A phenylalanine sits in a loop of the target, an HTH marR-type domain-containing protein, just ahead of a glycine, a glutamine and another glycine. That puts an aromatic ring beside a stretch of backbone with little side chain to cover it, in a site whose helices are rich in arginine.

The target sequence is: MMKQEQVRRLLVRAERARKHLMQPHFTRIGLTFGQGHARILDVLLARDHITQKELSDLCHMDVTTMSRSLDRLEESGYLVREKDPGCRRSYLICLTGDGAAEARRVRKVLEMVDDVIWNGLDQDEMEAFCGTMEKICRNLEECDFKFDEQEM

The starting design is a helical minibinder of 87 residues: SYLEDFLVFLDAGELISLFRQAARKAQESGSERDYEAALRVFRAIARAAKRGLYGGEPVYRYVVEALMEAAKDEGVSGIIELFKAEQ

Modelled complex:
């Protein structure tokens, strides 16, 4: 009999296994800060020429932590900050050629891990799982339950 | 612990951001409660990294260095001294 808490534990277990599988491959392509820098590069590959604020929001990072990560990635030659021609006070974060190549290597690692995840599942199983996960996401995102902060 | 389980879903950058937020709150409030909360977050992240959540020893070292940098940035360097004393 599946208990509700067991679903939560399986999600944690799956995520730990996924991270464990990915980390040696990210290390081989030279990403020493692991998945944080990989996420920045992956986002920029899909949405180049965005502001630091936009990138911070997409990566769920505060602006100070993002700034330090961007400094390190710029020092590695993977990105540059360019003046926004439409706004003198704003900079756009742009991948270099080396950065785009590194981002593509990141994307390949993610795809290899996806292949492992879905191995042995047919189309009907994948669709059912995704449909169930979408329902769960909606339940969580549309919940208007509020904790009573006075009781903190 | 449930805190360590929730940390598994965050990447390293999100974890450093979480610590910065807790540290900033502690500095703004001046309360021991908020300082202890920031310290607990620091320890949880360092412990998760030591257990290999993000990779091996080079990744652990990088995460701890980033946490120490964040503690200095936010004015809670005392957390660094407490962490070092525990090593």

Every structure and every effect on binding here is computed, not measured. Each trial alters the best design so far, which I call the template, and is judged against it.

Trial 1 makes the changes F9->Q/L53->A. F9, on the binder's first helix, lies against the target's L11, V12 and E15, and L53, in a loop, rests on the target's K19. Computed binding goes down sharply, and the model cannot place the variant reliably. Lost hydrophobic contact is a plausible cause, though either change could be responsible.

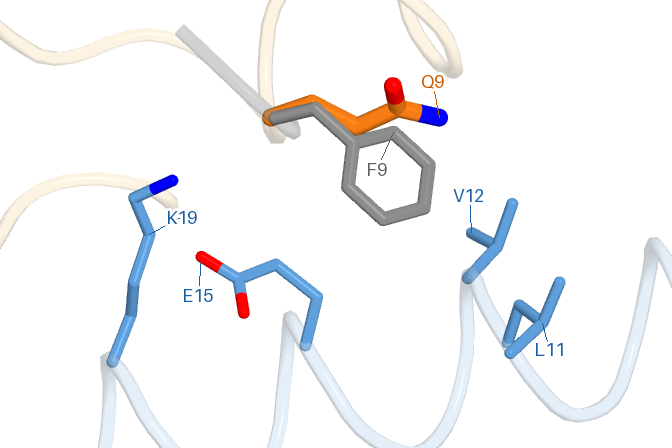
F9->Q laid onto the template's pose, with the old side chain in gray, the new one in orange and target residues L11, V12, E15 and K19 in blue. Throughout, dashed lines are the polar contacts of just the one model drawn; the text counts only contacts that most of the models share.

Trial 2 is F9->V/L10->V, replacing the same ring along with its neighbor, whose backbone hydrogen-bonds to the target's K19. The variant is much less likely to bind, by the model, and has no dependable pose. Valine is still hydrophobic, but it may be too short at position 9, or its branching may disturb the loop at position 10.

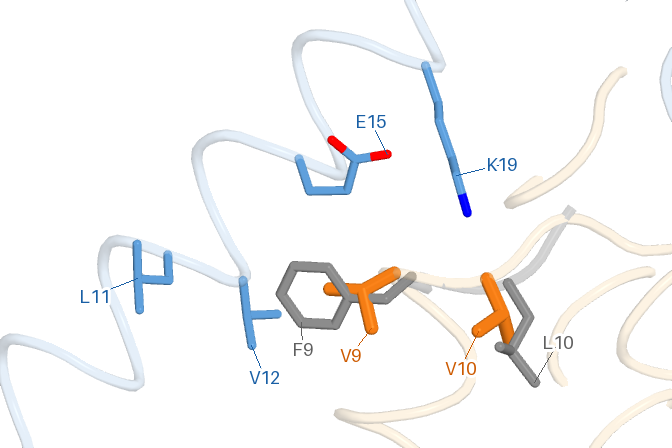
F9->V/L10->V with target residues L11, V12, E15 and K19.

In trial 3, E14->Q removes a charge from the binder's second helix, where the glutamate forms a salt bridge with the target's R39 and touches its H60. This is predicted to improve binding. The glutamine stays against H60 and trades the salt bridge for a hydrogen bond to the backbone of the target's C59. An amide can donate a hydrogen bond where a carboxylate cannot, which may be its advantage. Q14 enters the template.

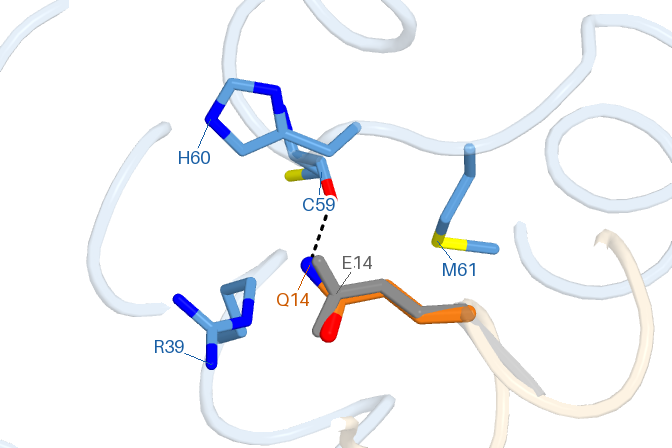
E14->Q with target residues R39, C59, H60 and M61.

Trial 4, D11->S, changes a binder loop residue that lies against the target's Q35 and G36 and pairs with its R39. The change is predicted to destabilize the complex badly, and no reliable pose emerges. Serine is shorter and neutral, so I suspect the loop loses a charged anchor.

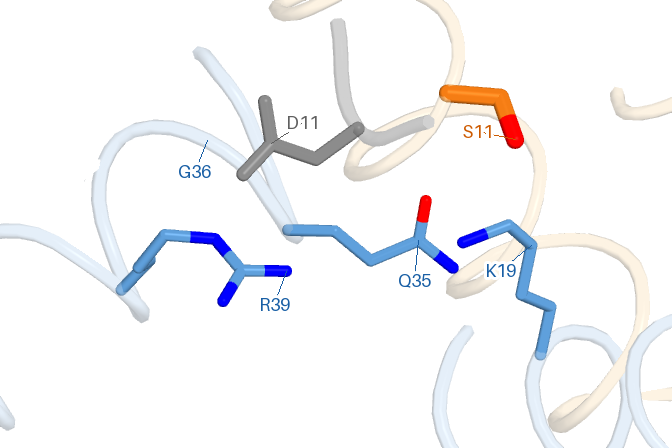
D11->S laid onto the template's pose, with target residues K19, Q35, G36 and R39.

Trial 5 is R20->H. This arginine on the binder's second helix touches the target's T64 and hydrogen-bonds to T65, while sitting near the like charge of the target's R68. The variant comes out far behind in the prediction. Histidine contacts the target's D62 and T64 but misses the bond to T65. Elsewhere the binder's E69 stops resting against R68, although its L10 gains a backbone bond to the target's K19. Arginine's reach seems to be worth more than any repulsion costs.

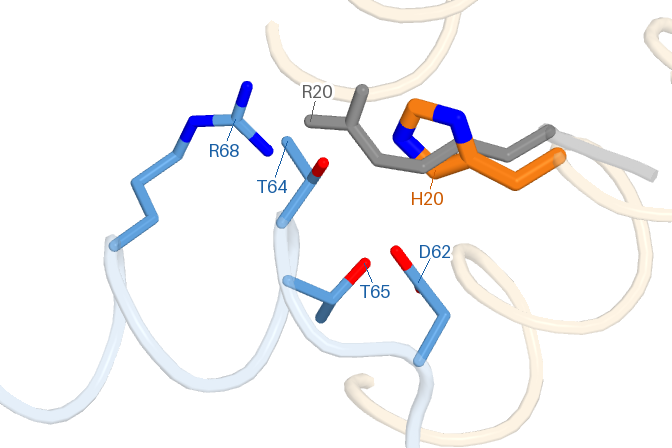
R20->H with target residues D62, T64, T65 and R68.

Trial 6, R20->L, puts a hydrophobic side chain in place of that same threonine-contacting arginine. Computed binding drops steeply, and the model finds no convincing placement. Leucine's side chain cannot hydrogen-bond, which fits a need for a long polar residue here.

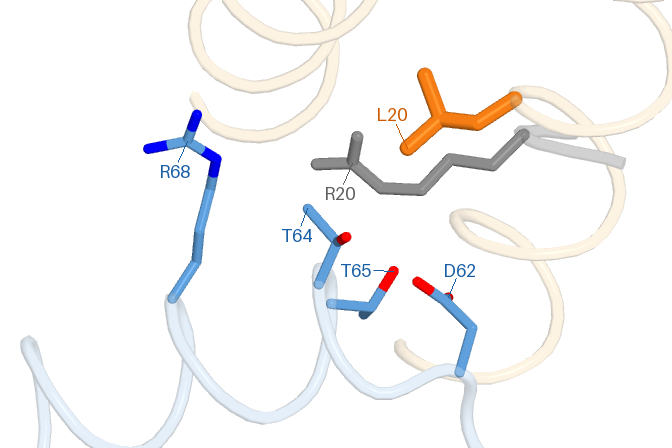
R20->L laid onto the template's pose, with target residues D62, T64, T65 and R68.

Trial 7 is G13->L, at a second-helix glycine that only grazes the target's F33, G36, M61 and T65. It is predicted to impair binding severely. There is no trustworthy pose to inspect, but a branched, nonpolar side chain may fit this space poorly.

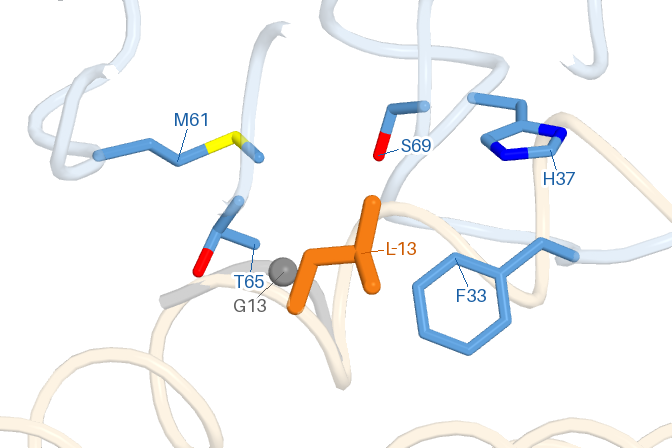
G13->L laid onto the template's pose, with target residues F33, H37, M61, T65 and S69.

In trial 8, A12->D replaces an alanine at the start of the binder's second helix that leans on the target's F33. The variant is more likely to bind, by the model. The aspartate lies against the target's G34 and hydrogen-bonds to the backbone of Q35 and G36, and the binder's L10 picks up its backbone bond to the target's K19. Backbone NH groups near the start of a helix often lack partners, and the target probably offers such a spot to the carboxylate. D12 is carried forward.

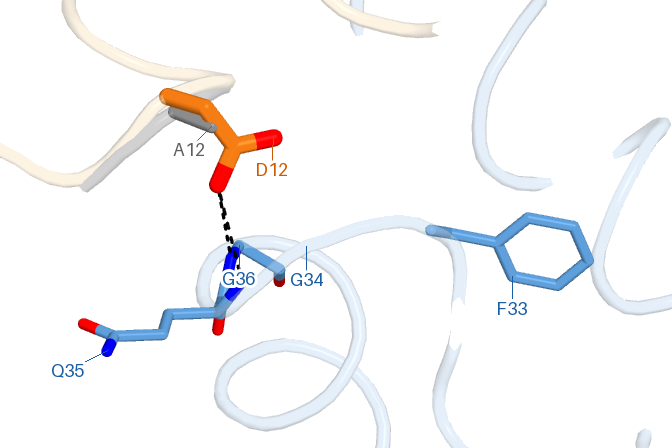
A12->D with target residues F33, G34, Q35 and G36.

Trial 9 combines G55->L/A66->E. The binder's G55, in a loop, just brushes the target's Q23, and A66, on the fourth helix, has no consistent partner. Together they are predicted to stabilize the complex. L55 settles against Q23, and E66 forms salt bridges with the target's R68 and R72, while the binder's E69 and D73 give up theirs to R68. The binder's V8 also gains contact with the target's V12, and its Y62 a hydrogen bond to the target's H37. Added surface or a better placed charge could explain the gain, and both changes stay.

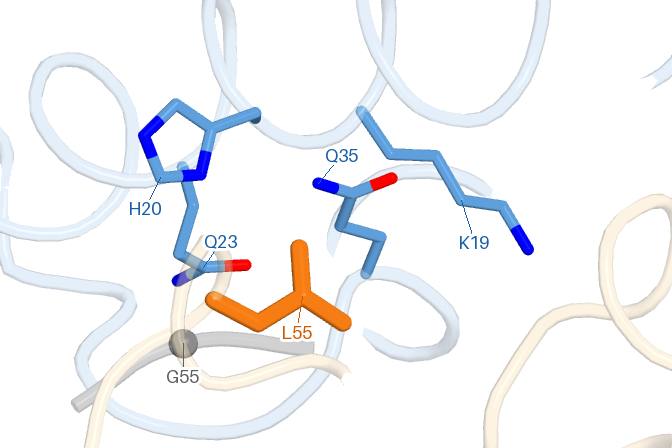
G55->L with target residues K19, H20, Q23 and Q35.

Trial 10 is F9->L/G13->Y. In the template, F9 covers the target's L11, V12 and E15, and G13 skims its M61 and T65. Computed binding falls a long way. The leucine no longer reaches L11. The tyrosine contacts the target's G36, M61, T65 and S69 and hydrogen-bonds to H37, but the binder's D11 comes off G36 and its Q14 loses the target's C59 and H60. The bulky ring may displace its neighbors, though I cannot separate that from the loss of F9.

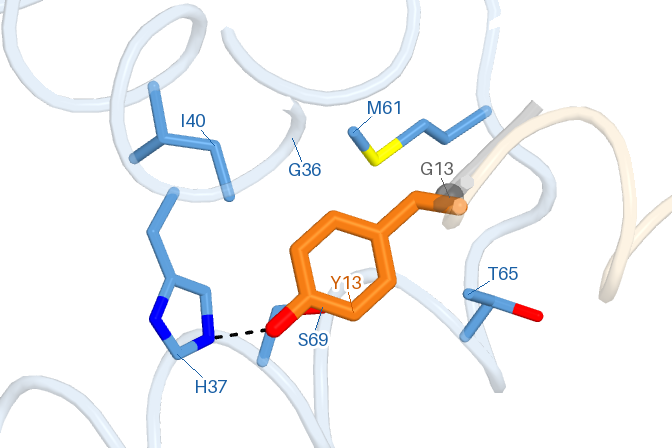
G13->Y with target residues G36, H37, I40, M61, T65 and S69.

Trial 11 makes S17->A/L53->H. The binder's S17 sits against the target's M61 and D62, hydrogen-bonding to both the backbone and side chain of D62, while L53 now only glances off the target's H20. The prediction puts this variant far behind. Alanine keeps only M61, and the histidine lies against the target's R16. The missing hydroxyl is the natural suspect, but the histidine could contribute.

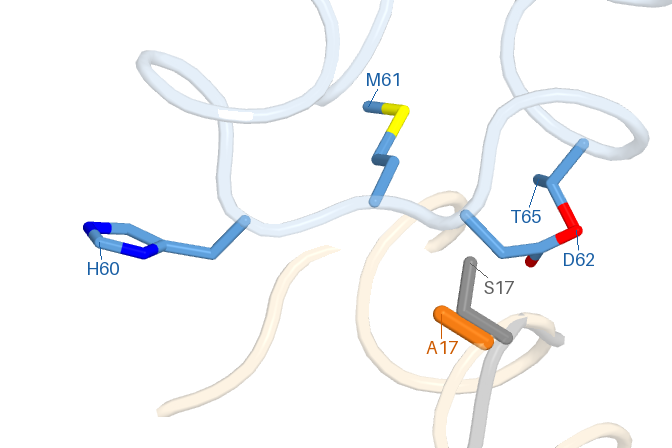
S17->A with target residues H60, M61, D62 and T65.

Trial 12 is G13->E/I80->V, changing the glycine near the target's M61 and T65 and a fifth-helix isoleucine with no regular target contact. Computed binding goes up. E13 fits against the target's G36, H37 and M61 and hydrogen-bonds to H37 and S69, while V80 still has no lasting partner. Nearby contacts shift: among them, the binder's D12 gains a bond to the backbone of the target's G34, and Q14 leaves the target's H60. The contacts point toward the glutamate, though this trial alone cannot assign credit. Both changes join the template.

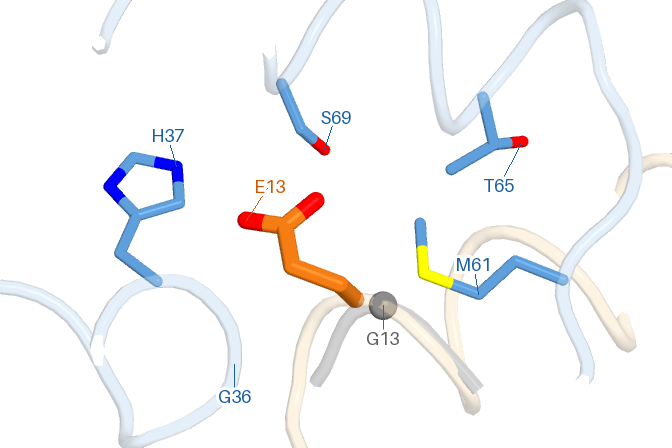
G13->E with target residues G36, H37, M61, T65 and S69.

In trial 13, S17->K/G52->Q replaces the serine bonded to the target's D62 and a loop glycine that makes no consistent contact. The pair is predicted to destabilize the complex greatly, leaving the pose uncertain. Lysine may be too long for the serine's place by the target's M61 and T65, or the binder's loop may need its glycine.

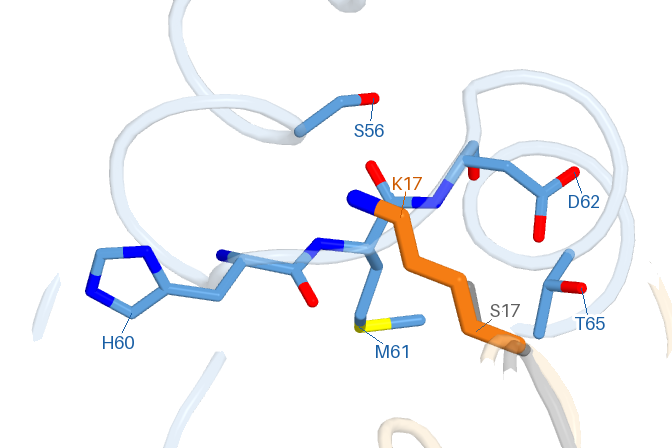
S17->K laid onto the template's pose, with target residues S56, H60, M61, D62 and T65.

Trial 14 is I16->F/E66->L. The binder's I16 rests on the target's T65, and E66 bridges to its R68 and R72. By the model, this variant is far less likely to bind. F16 contacts the target's F33 instead, as do the binder's D12, L55 and V63, while L66 hardly reaches R72. That suggests a rearranged interface as well as lost salt bridges, and either could do the damage.

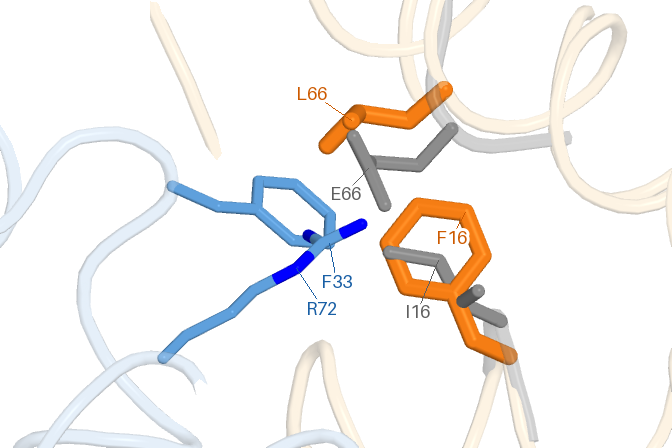
I16->F/E66->L, with the old binder laid onto the new pose beside target residues F33 and R72.

Trial 15, E13->G, removes the side chain bonded to the target's H37 and S69 while keeping the binder's V80. It is predicted to impair binding. Glycine makes only faint contact with the target's M61 and T65, and the binder's D12 loses its bond to the target's G34. This isolates position 13 and shows that the glutamate itself helps in the model, probably by filling the space with a group suited to its polar lining.

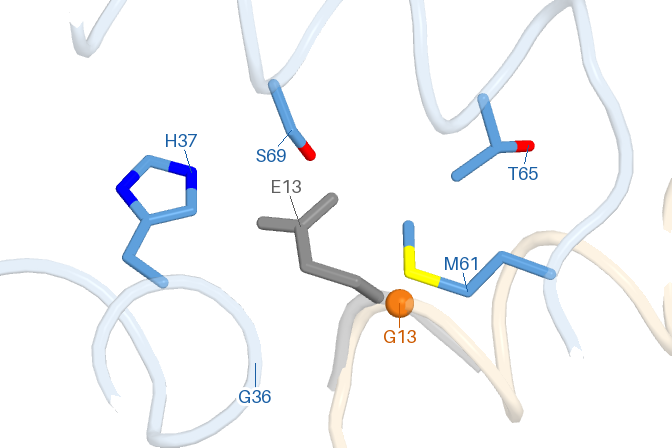
E13->G with target residues G36, H37, M61, T65 and S69.

Trial 16, D11->E, adds a methylene to the acid that touches the target's Q35 and G36 and pairs with R39. Computed binding goes down heavily. The glutamate keeps the salt bridge and even bonds to the G36 backbone, but the binder's D12 loses its bond to Q35, and its V8 and I16 come off the target's V12 and T65, respectively. Taken with the serine variant, this suggests that both charge and length matter here.

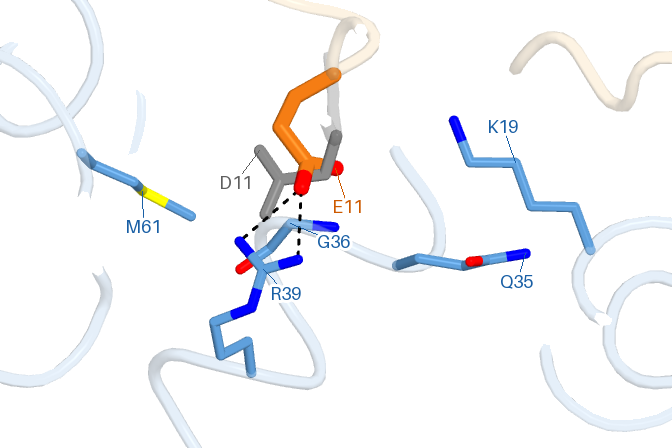
D11->E with target residues K19, Q35, G36, R39 and M61.

Trial 17 pairs V8->A/E13->M. The binder's V8 lies across the target's V12, E15 and R16, and E13 bonds to the target's H37 and S69. The variant trails far behind in the prediction. Alanine retains only R16 and a backbone bond to the target's K19. Methionine reaches as far as the target's I40 and M66 but makes neither of the glutamate's hydrogen bonds. Extra nonpolar contact may be a poor substitute for those bonds, though the trimmed valine could also be to blame.

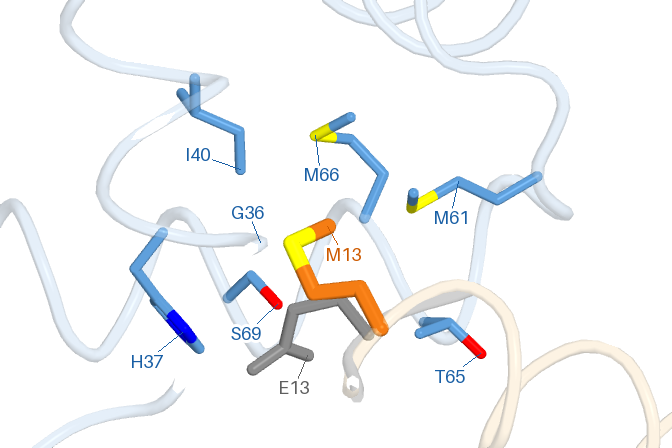
E13->M with target residues G36, H37, I40, M61, T65, M66 and S69.

In trial 18, Q14->D replaces the amide bonded to the backbone of the target's C59. A large loss of binding is predicted. The aspartate forms a salt bridge with the target's R39 instead, and although some contacts appear elsewhere, the binder's E13 no longer lies against the target's H37, and S17 loses the target's M61 and its bond to the D62 side chain. Both acids tried here pair with R39 and rank below glutamine, so that pairing may draw the helix out of its preferred position.

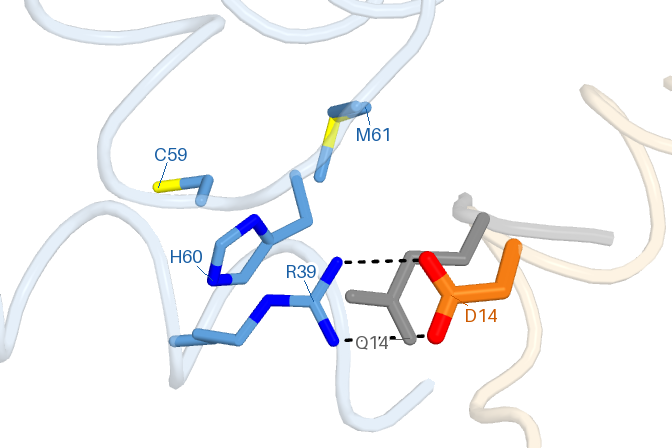
Q14->D with target residues R39, C59, H60 and M61.

Trial 19 is R20->K/Y62->A. The binder's R20 engages the target's T64 and T65, and Y62, on the fourth helix, lies against the target's F33 and R72. The changes are predicted to destabilize the complex strongly. Lysine hydrogen-bonds to both threonines and forms a salt bridge with the target's D62, while alanine keeps F33 but loses R72. Since the lysine looks well accommodated, I suspect the missing ring, but second-helix contacts shift too and the cause remains open.

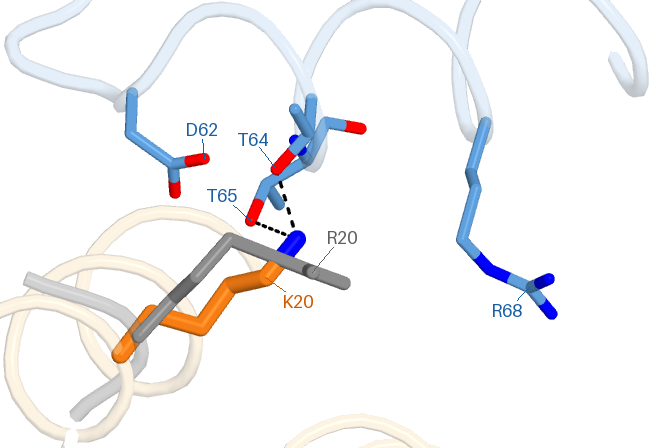
R20->K with target residues D62, T64, T65 and R68.

The best design overall is the template from trial 12, which carries A12->D/G13->E/E14->Q/G55->L/A66->E/I80->V. It comes out far ahead of the start in the prediction, with a confidently modelled interface.

Its sequence is: SYLEDFLVFLDDEQLISLFRQAARKAQESGSERDYEAALRVFRAIARAAKRGLYLGEPVYRYVVEELMEAAKDEGVSGIVELFKAEQ

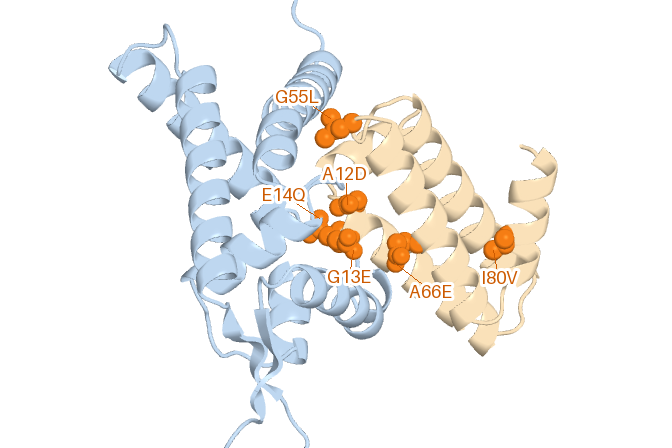
The whole final complex, with the target in pale blue, the binder in pale orange and the side chains that differ from the start as orange spheres.

What the predictions favor most clearly is a closely fitted polar stretch at binder positions 11 to 14. It has aspartate at 11 for the target's R39, aspartate at 12 for the backbone from G34 to G36, glutamate at 13 for H37 and S69, and neutral glutamine at 14 for the backbone of C59. Farther along the helix, position 20 favors a long hydrogen-bond donor that can reach the target's T65.

The rest of the picture comes from paired changes and is less certain. The favored designs keep the binder's V8 and F9 against the target helix around V12, a small hydroxyl at 17 for the target's D62, isoleucine at 16 against its T65, and tyrosine at 62 against its F33 and R72. They add leucine at 55 beside the target's Q23 and glutamate at 66 for its R68 and R72.

The predictions argue against a longer or uncharged residue at binder position 11, bulky hydrophobic side chains at 13, an acid at 14, and a shorter or nonpolar residue at 20. For all the target's arginines, acid is favored only where its length and position fit, and a new contact seems to be of little use if it costs the neighboring residues theirs.